User: The target is a D-isomer specific 2-hydroxyacid dehydrogenase catalytic domain-containing protein, possibly just one domain of it. Its site spans strands, flanking helices and loops, and my design is a 94-residue helical minibinder.

Target: MTKILANDGISNSGIAALETAGFEVLTTKVAQEQLTNFINENNIRALLVRSATKVPKEVINACPNLKLIGRGGVGMDNIDVAYAKEKGLYVINTPAASSESVAELVFAHLFSGVR

Starting binder: GLLQKLRAVIRLQEIILRRAGELSPEEIWDMMLATLLLAIDAVEELEQEEEEEDEEEEEEFEELREEVEEGFRRVVEIWLEQRRRRRRRRRHHH

Structure prediction before any mutation:
Amino acid sequence: MTKILANDGISNSGIAALETAGFEVLTTKVAQEQLTNFINENNIRALLVRSATKVPKEVINACPNLKLIGRGGVGMDNIDVAYAKEKGLYVINTPAASSESVAELVFAHLFSGVR
Amino acid sequence: GLLQKLRAVIRLQEIILRRAGELSPEEIWDMMLATLLLAIDAVEELEQEEEEEDEEEEEEFEELREEVEEGFRRVVEIWLEQRRRRRRRRRHHH
């Protein structure tokens, strides 16, 4: 079962949806200095954050089995997005920069490789 | 497999749309993120290896893909509308 760490909190509705989708959701608040060890020891495939957890290139490099980084809320400055994408990770955010274009950005991201 | 996961994405989108009036914008976003993760998981299965494909499965995939795309558009629209309603309530008088 694919494990997801929601390190900066997630709503009960979000937890229910992830579990319905077949994911195991861990909601432990892991300290920044323990983050890579926790991810690797628990084989976390997806990391969900908000503003409090940093995901710089050092974390990305240390977590070879991490495949996806998702951020709730506005902004992505706590994540090295360019580096994560270069390393083949999926990076998903709240596209608050242009709220009317959210669906188009999501679909370009999700389905560009299928065709 | 892939088609089952795409159908599950559509079912989750329908749940979001049905419950949107009782959910906060944050709840809608968290649920939408769950459906995106499932869709990405499905796409990774496709890229991982070839599937036993035939013309009927490929046609069904394209139909489901279009339905998933429309579902995400509708969920995002509802999310934006709920954000606007929340902002109006906080202001009292605009």

Advisor: The structures, and every verdict on whether binding rises, falls or holds, are computed rather than measured.

User: The first candidate has I40M, W79Q, R86E and R87E. Binder Ile40 touches target Tyr90 and Leu110, and Trp79 touches target Thr94; neither arginine has a steady partner. Would it lose grip?

Advisor: Yes, its predicted grip loosens, so the start remains the running best. No reliable pose emerges. Losing the aromatic ring at 79 may matter, but no substitution is isolated.

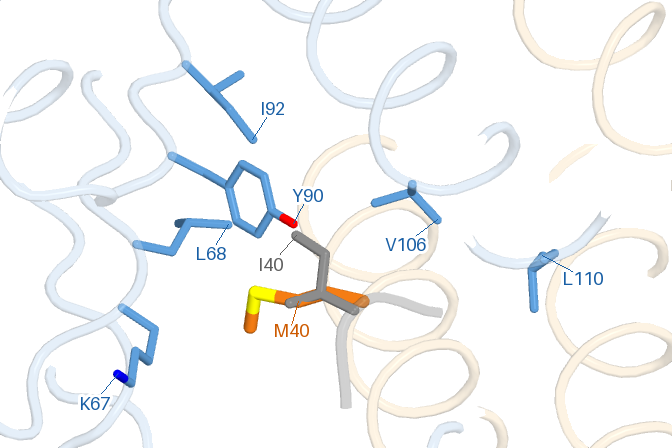
I40M near target Tyr90 and Leu110, with the old side chain gray, the new one orange and target residues blue. The close-ups each come from a single predicted structure, whose polar contacts are dashed; the text goes by what most predictions agree on, which may be fewer bonds.

User: Take A34G, A39Q, I40F and L80R. Binder Ala34 rests on target Ala17 and Leu18, Ala39 grazes target Leu110 beside binder Ile40, and Leu80 has no steady contact. Does the binder attach better?

Advisor: No, it is predicted to attach far less well, with no convincing placement. Glycine may weaken the binder's second helix, or glutamine and phenylalanine may crowd the interface.

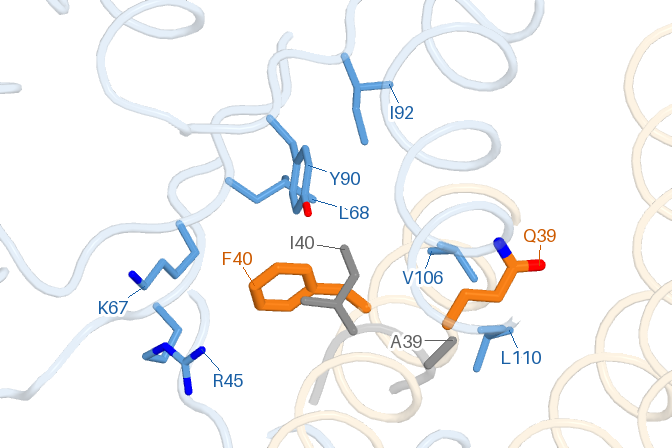
I40F and A39Q near target Tyr90, Val106 and Leu110.

User: Do W29L, M31W, D41E and R73W reduce affinity? Binder Trp29 lies along target Asn93 to Pro95, Met31 meets target Ser13 and Ala17, Asp41 meets target Phe23, and Arg73 is free.

Advisor: No, predicted affinity seems steady, and the running best stays. In a shifted pose, Leu29 keeps only target Pro95, Trp31 covers target Ala17 and Thr20, Glu41 hydrogen-bonds to target Thr2, and Trp73 reaches target Ala103. Hydrogen bonds to target Ser13 and the Ser11 backbone disappear, so gains and losses may cancel.

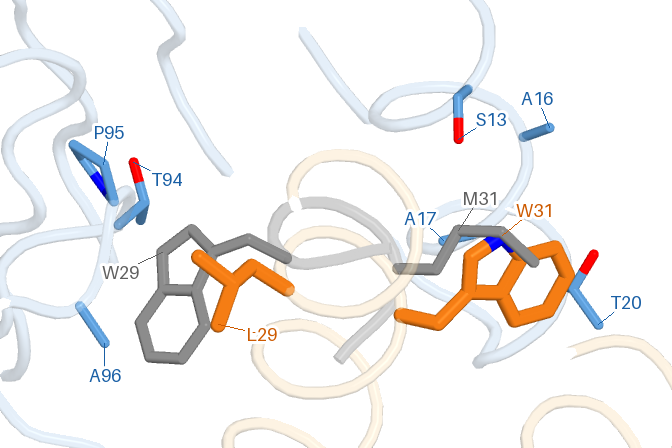
W29L and M31W with target Ala17, Thr20 and Pro95.

User: Do D30S and F72L leave binding intact? Binder Asp30 touches target Ile10, hydrogen-bonds to Ser11 and forms a salt bridge with Arg50; binder Phe72 meets target Phe107.

Advisor: No, they impair modelled binding and leave the pose uncertain. Serine lacks the carboxylate suited to that polar patch, and leucine gives up aromatic packing; either could be responsible.

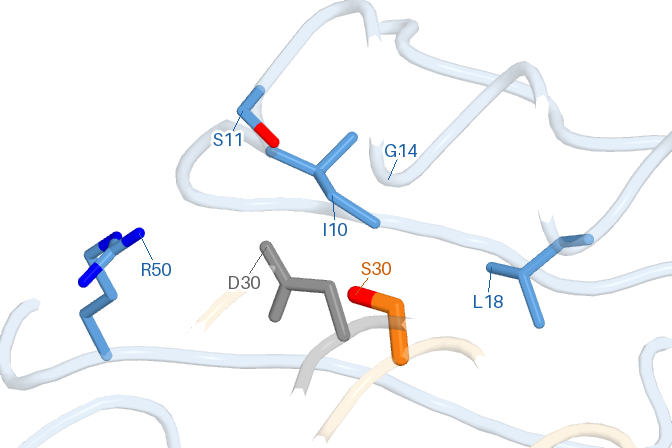
D30S with target Ile10, Ser11 and Arg50.

User: Would a candidate with L36I and L80D lose grip? Binder Leu36 sits against target Ile92 and Val106, while Leu80 has no steady partner.

Advisor: No, its predicted grip tightens, making it the running best. Ile36 keeps only target Ile92, and Asp80 makes no lasting contact, so the contacts do not explain the gain.

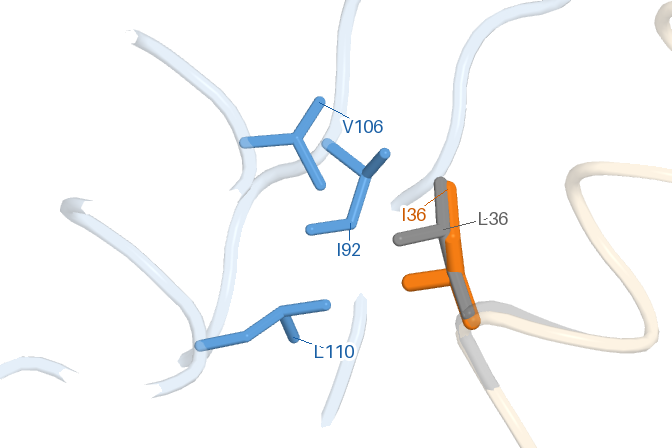
L36I with target Ile92, Val106 and Leu110.

User: After A8L, I40M, D41E and R65K, does it attach better? Binder Ala8 is free, while Ile40, Asp41 and Arg65 touch target Tyr90, Phe23 and Phe111 respectively.

Advisor: Yes, it is predicted to attach better, and all four carry forward. Leu8, on the first helix, reaches target Thr20 and Ala21. Met40 adds target Leu68, Glu41 adds a hydrogen bond to target Thr2, and Lys65 keeps target Phe111. Longer side chains plausibly close gaps, though the credit cannot be divided.

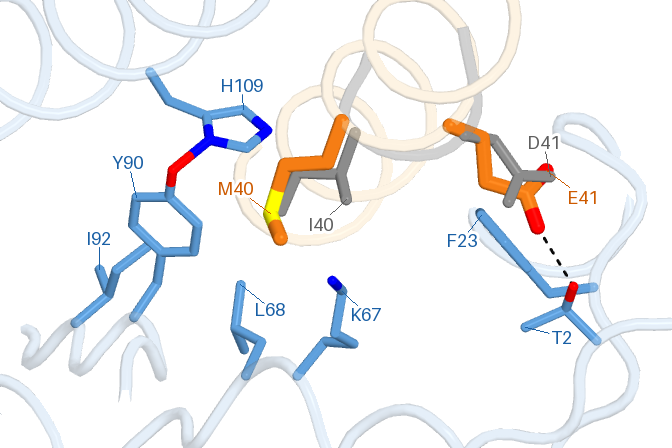
I40M and D41E with target Thr2, Phe23, Leu68 and Tyr90.

User: Do E47R and V68A reduce affinity? Binder Glu47 has no steady contact, and Val68 only brushes target Leu110.

Advisor: No, computed affinity seems steady, and neither is kept. Arg47 skims target Tyr90 and His109, while Ala68 loses touch. Both positions appear peripheral in this candidate.

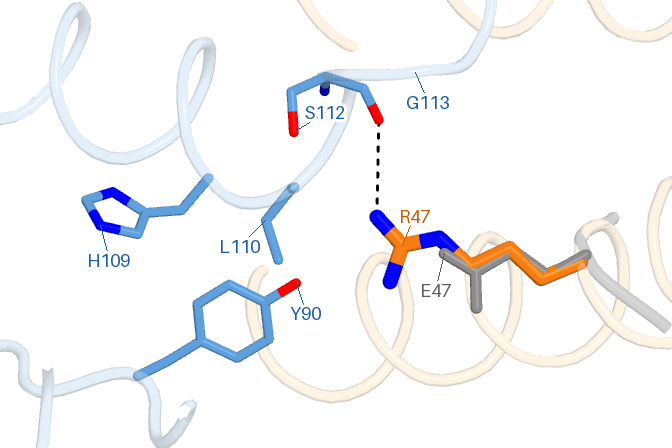
E47R near target Tyr90 and His109.

User: Does L8E leave binding intact? Binder Leu8 rests on target Thr20 and Ala21.

Advisor: No, it impairs predicted binding, so leucine stays. Glu8 holds neither partner, and contacts elsewhere rearrange. A charged side chain probably suits these methyl-bearing residues poorly.

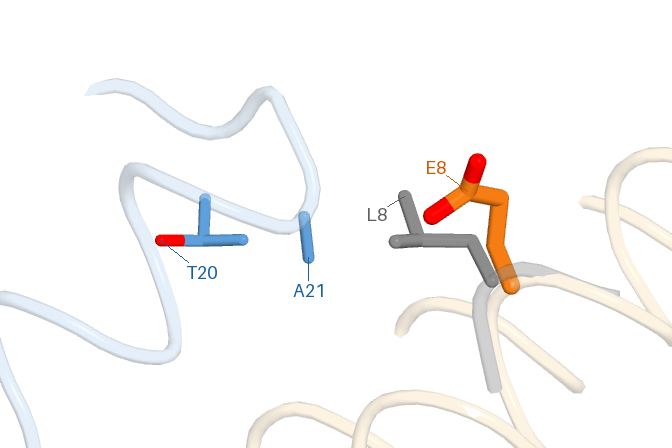
L8E beside target Thr20 and Ala21.

User: With E27K and R73E, would the binder lose grip? Its Glu27 hydrogen-bonds to target Ser13, and its Arg73 now lies against target Phe107.

Advisor: Yes, its modelled grip loosens greatly, with no dependable pose. Lysine cannot accept a hydrogen bond as glutamate can, and Glu73 may suit an aromatic neighbour less than arginine does. Either charge reversal could be the cause.

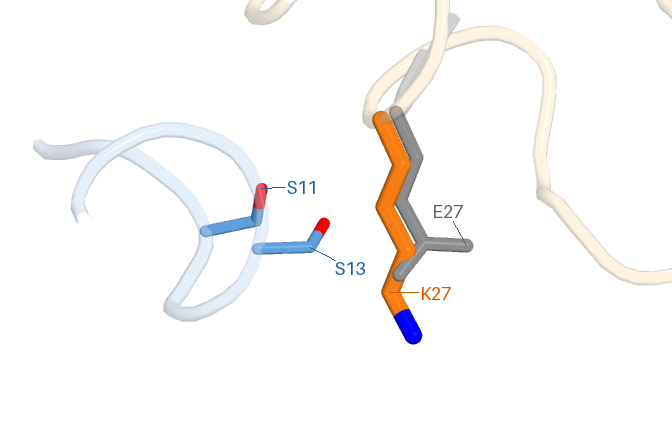
E27K beside target Ser11 and Ser13.

User: After T35V and W79Y, does it attach better? Binder Thr35 has no steady partner, and Trp79, on the third helix, covers target Thr94, Pro95 and Ala97.

Advisor: Yes, better attachment is predicted, and this becomes the running best. Val35 grazes target Phe107, Tyr79 keeps target Thr94 and Pro95, and binder Leu12 gains target Ala17. A smaller ring may fit the loop better, or valine may suit its nonpolar surroundings.

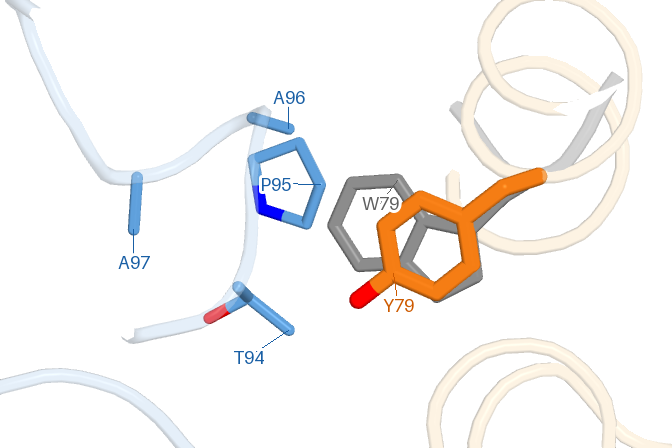
W79Y with target Thr94, Pro95 and Ala97.

User: Does D30E reduce affinity? Binder Asp30 currently touches target Ile10 and hydrogen-bonds to the side chain and backbone of target Ser11.

Advisor: No, predicted affinity seems to increase, so D30E joins the running best. Glu30 preserves those contacts and adds packing against target Ser11 and Gly14, while binder Trp29 gains target Gly70 and Arg71. The extra methylene probably gives a snugger fit while retaining the carboxylate.

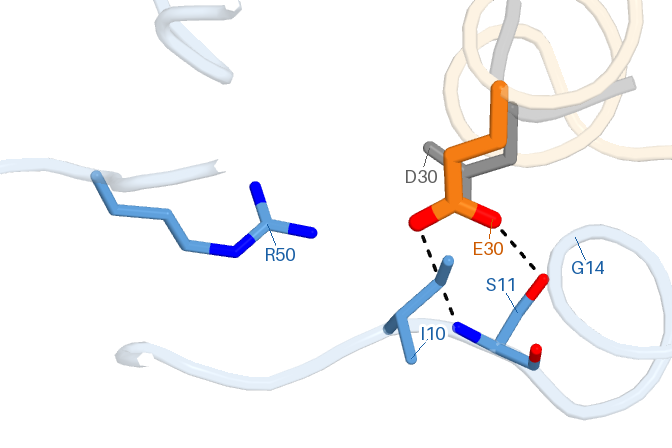
D30E with target Ile10, Ser11 and Gly14.

User: Do L37E and E41G leave binding intact? Binder Leu37 nestles among target Phe23, Ala46 and Leu68. Binder Glu41 meets target Thr2 and Phe23 and pairs with target Arg45.

Advisor: No, they severely impair predicted binding, and no trustworthy pose remains. Burying a charge in a hydrophobic pocket is probably costly, and glycine also removes a hydrogen bond and a salt bridge.

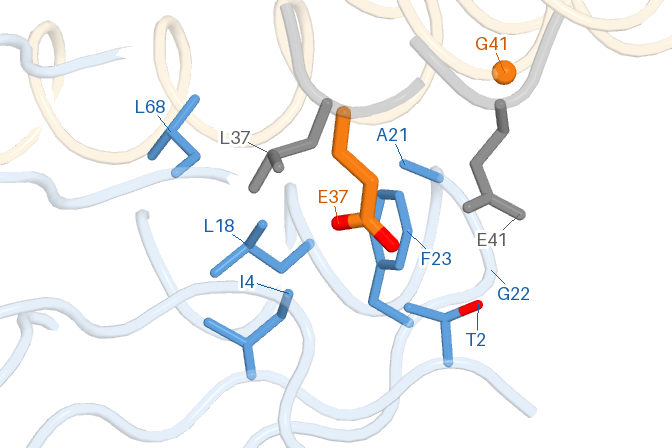
L37E and E41G laid onto the earlier design's pose, near target Thr2, Phe23 and Leu68.

User: Would F61H cost the binder grip? Its Phe61 leans on target Phe111.

Advisor: Yes, its grip is expected to loosen. His61 makes no steady contact, and binder Leu6 also loses target Phe111. The smaller, more polar ring likely disrupts a hydrophobic cluster.

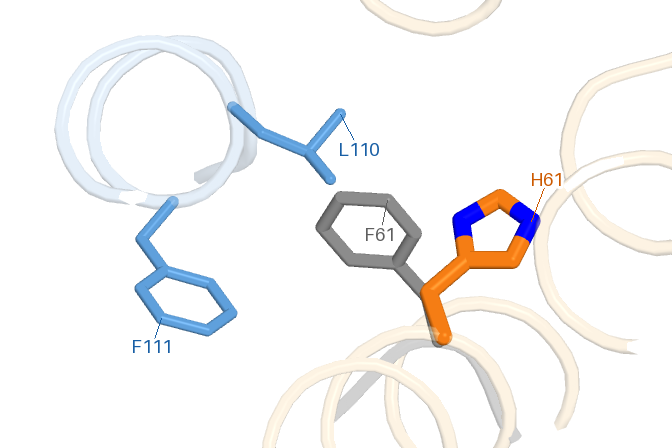
F61H beside target Leu110 and Phe111.

User: Consider L12I, M31Y, L37K and E41D. Binder Leu12 touches target Ala17, Thr20 and Ala21, and Met31 touches target Ser13 and Ala17. Leu37 fills its pocket, with Glu41 reaching target Thr2, Phe23 and Arg45. Does this candidate attach better?

Advisor: No, it is predicted to attach far less well and cannot be placed reliably. A charge at 37 is again a likely cause, although the other substitutions may contribute.

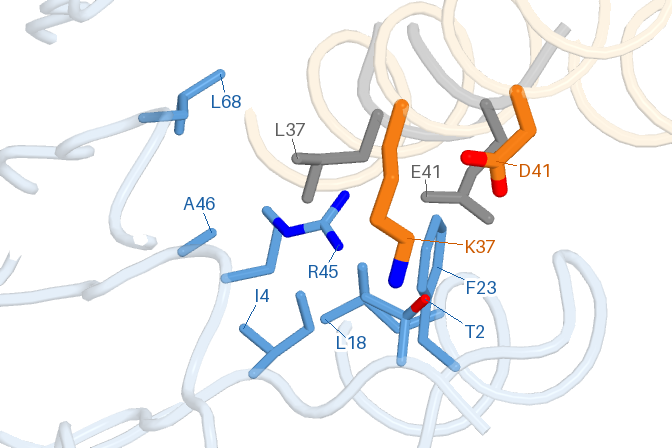
L37K and E41D laid onto the earlier design's pose, near target Phe23, Arg45 and Leu68.

User: Does V43N reduce affinity? Binder Val43 contacts target His109 and Leu110.

Advisor: Yes, computed affinity seems to decrease. Asn43 still touches target Leu110 and hydrogen-bonds to its backbone, but loses target His109. The new bond may not repay the cost of stripping water from the amide.

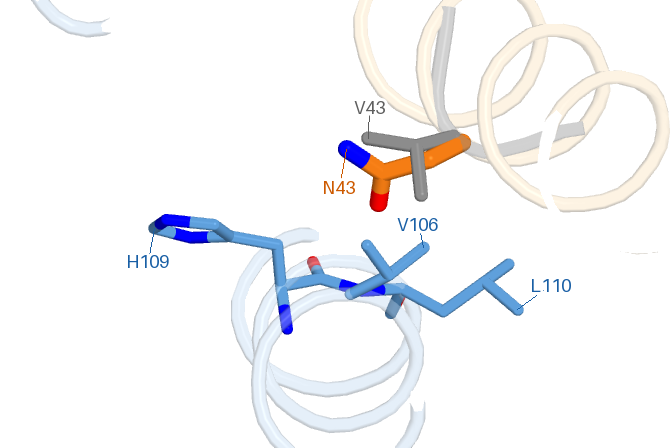
V43N with target His109 and Leu110.

User: Do L6Y, L8V, A34W and F61K leave binding intact? Binder Leu6 touches target Leu110 and shares target Phe111 with Phe61. Leu8 meets target Thr20 and Ala21, and Ala34 faces target Ala17 and Leu18.

Advisor: No, modelled binding suffers greatly, with no credible pose. Tryptophan probably cannot fit where alanine meets the target helix, though the other substitutions could also erode hydrophobic packing.

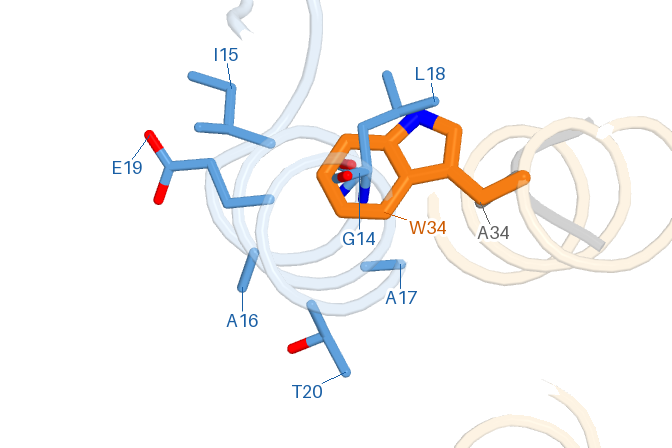
A34W laid onto the earlier design's pose, against target Ala17 and Leu18.

User: Which design is best overall?

Advisor: The D30E candidate, which also carries A8L, T35V, L36I, I40M, D41E, R65K, W79Y and L80D. It is predicted to bind far better than the start, with a confidently modelled interface.

Final binder: GLLQKLRLVIRLQEIILRRAGELSPEEIWEMMLAVILLAMEAVEELEQEEEEEDEEEEEEFEELKEEVEEGFRRVVEIYDEQRRRRRRRRRHHH

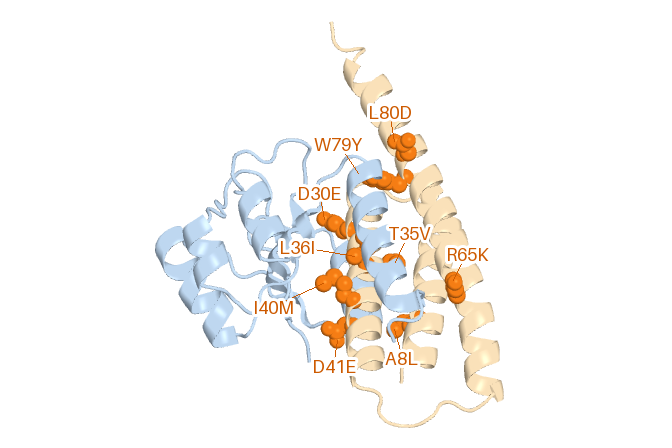
The final complex, with the target pale blue, the binder pale orange and side chains that differ from the start as orange spheres.

User: What does this target want from a binder?

Advisor: The predictions favor a hydrophobic face on the binder's second helix: Trp29, Leu33 and Ile36 around target Ile92, a small Ala34 against the target helix, and Leu37 and Met40 on target Leu68. Acidic residues flank it, with Glu27 and Glu30 bonding to target Ser13 and Ser11, and Glu41 and Glu44 pairing with target Arg45. The third helix supplies aromatic side chains at 61, 72 and 79.

Single substitutions give the clearest support, favoring glutamate at 30 and nonpolar Leu8, Val43 and Phe61 over the polar replacements tried. Combined substitutions suggest, less firmly, avoiding charge at 37, glycine or great bulk at 34, and loss of the carboxylates at 27 and 30.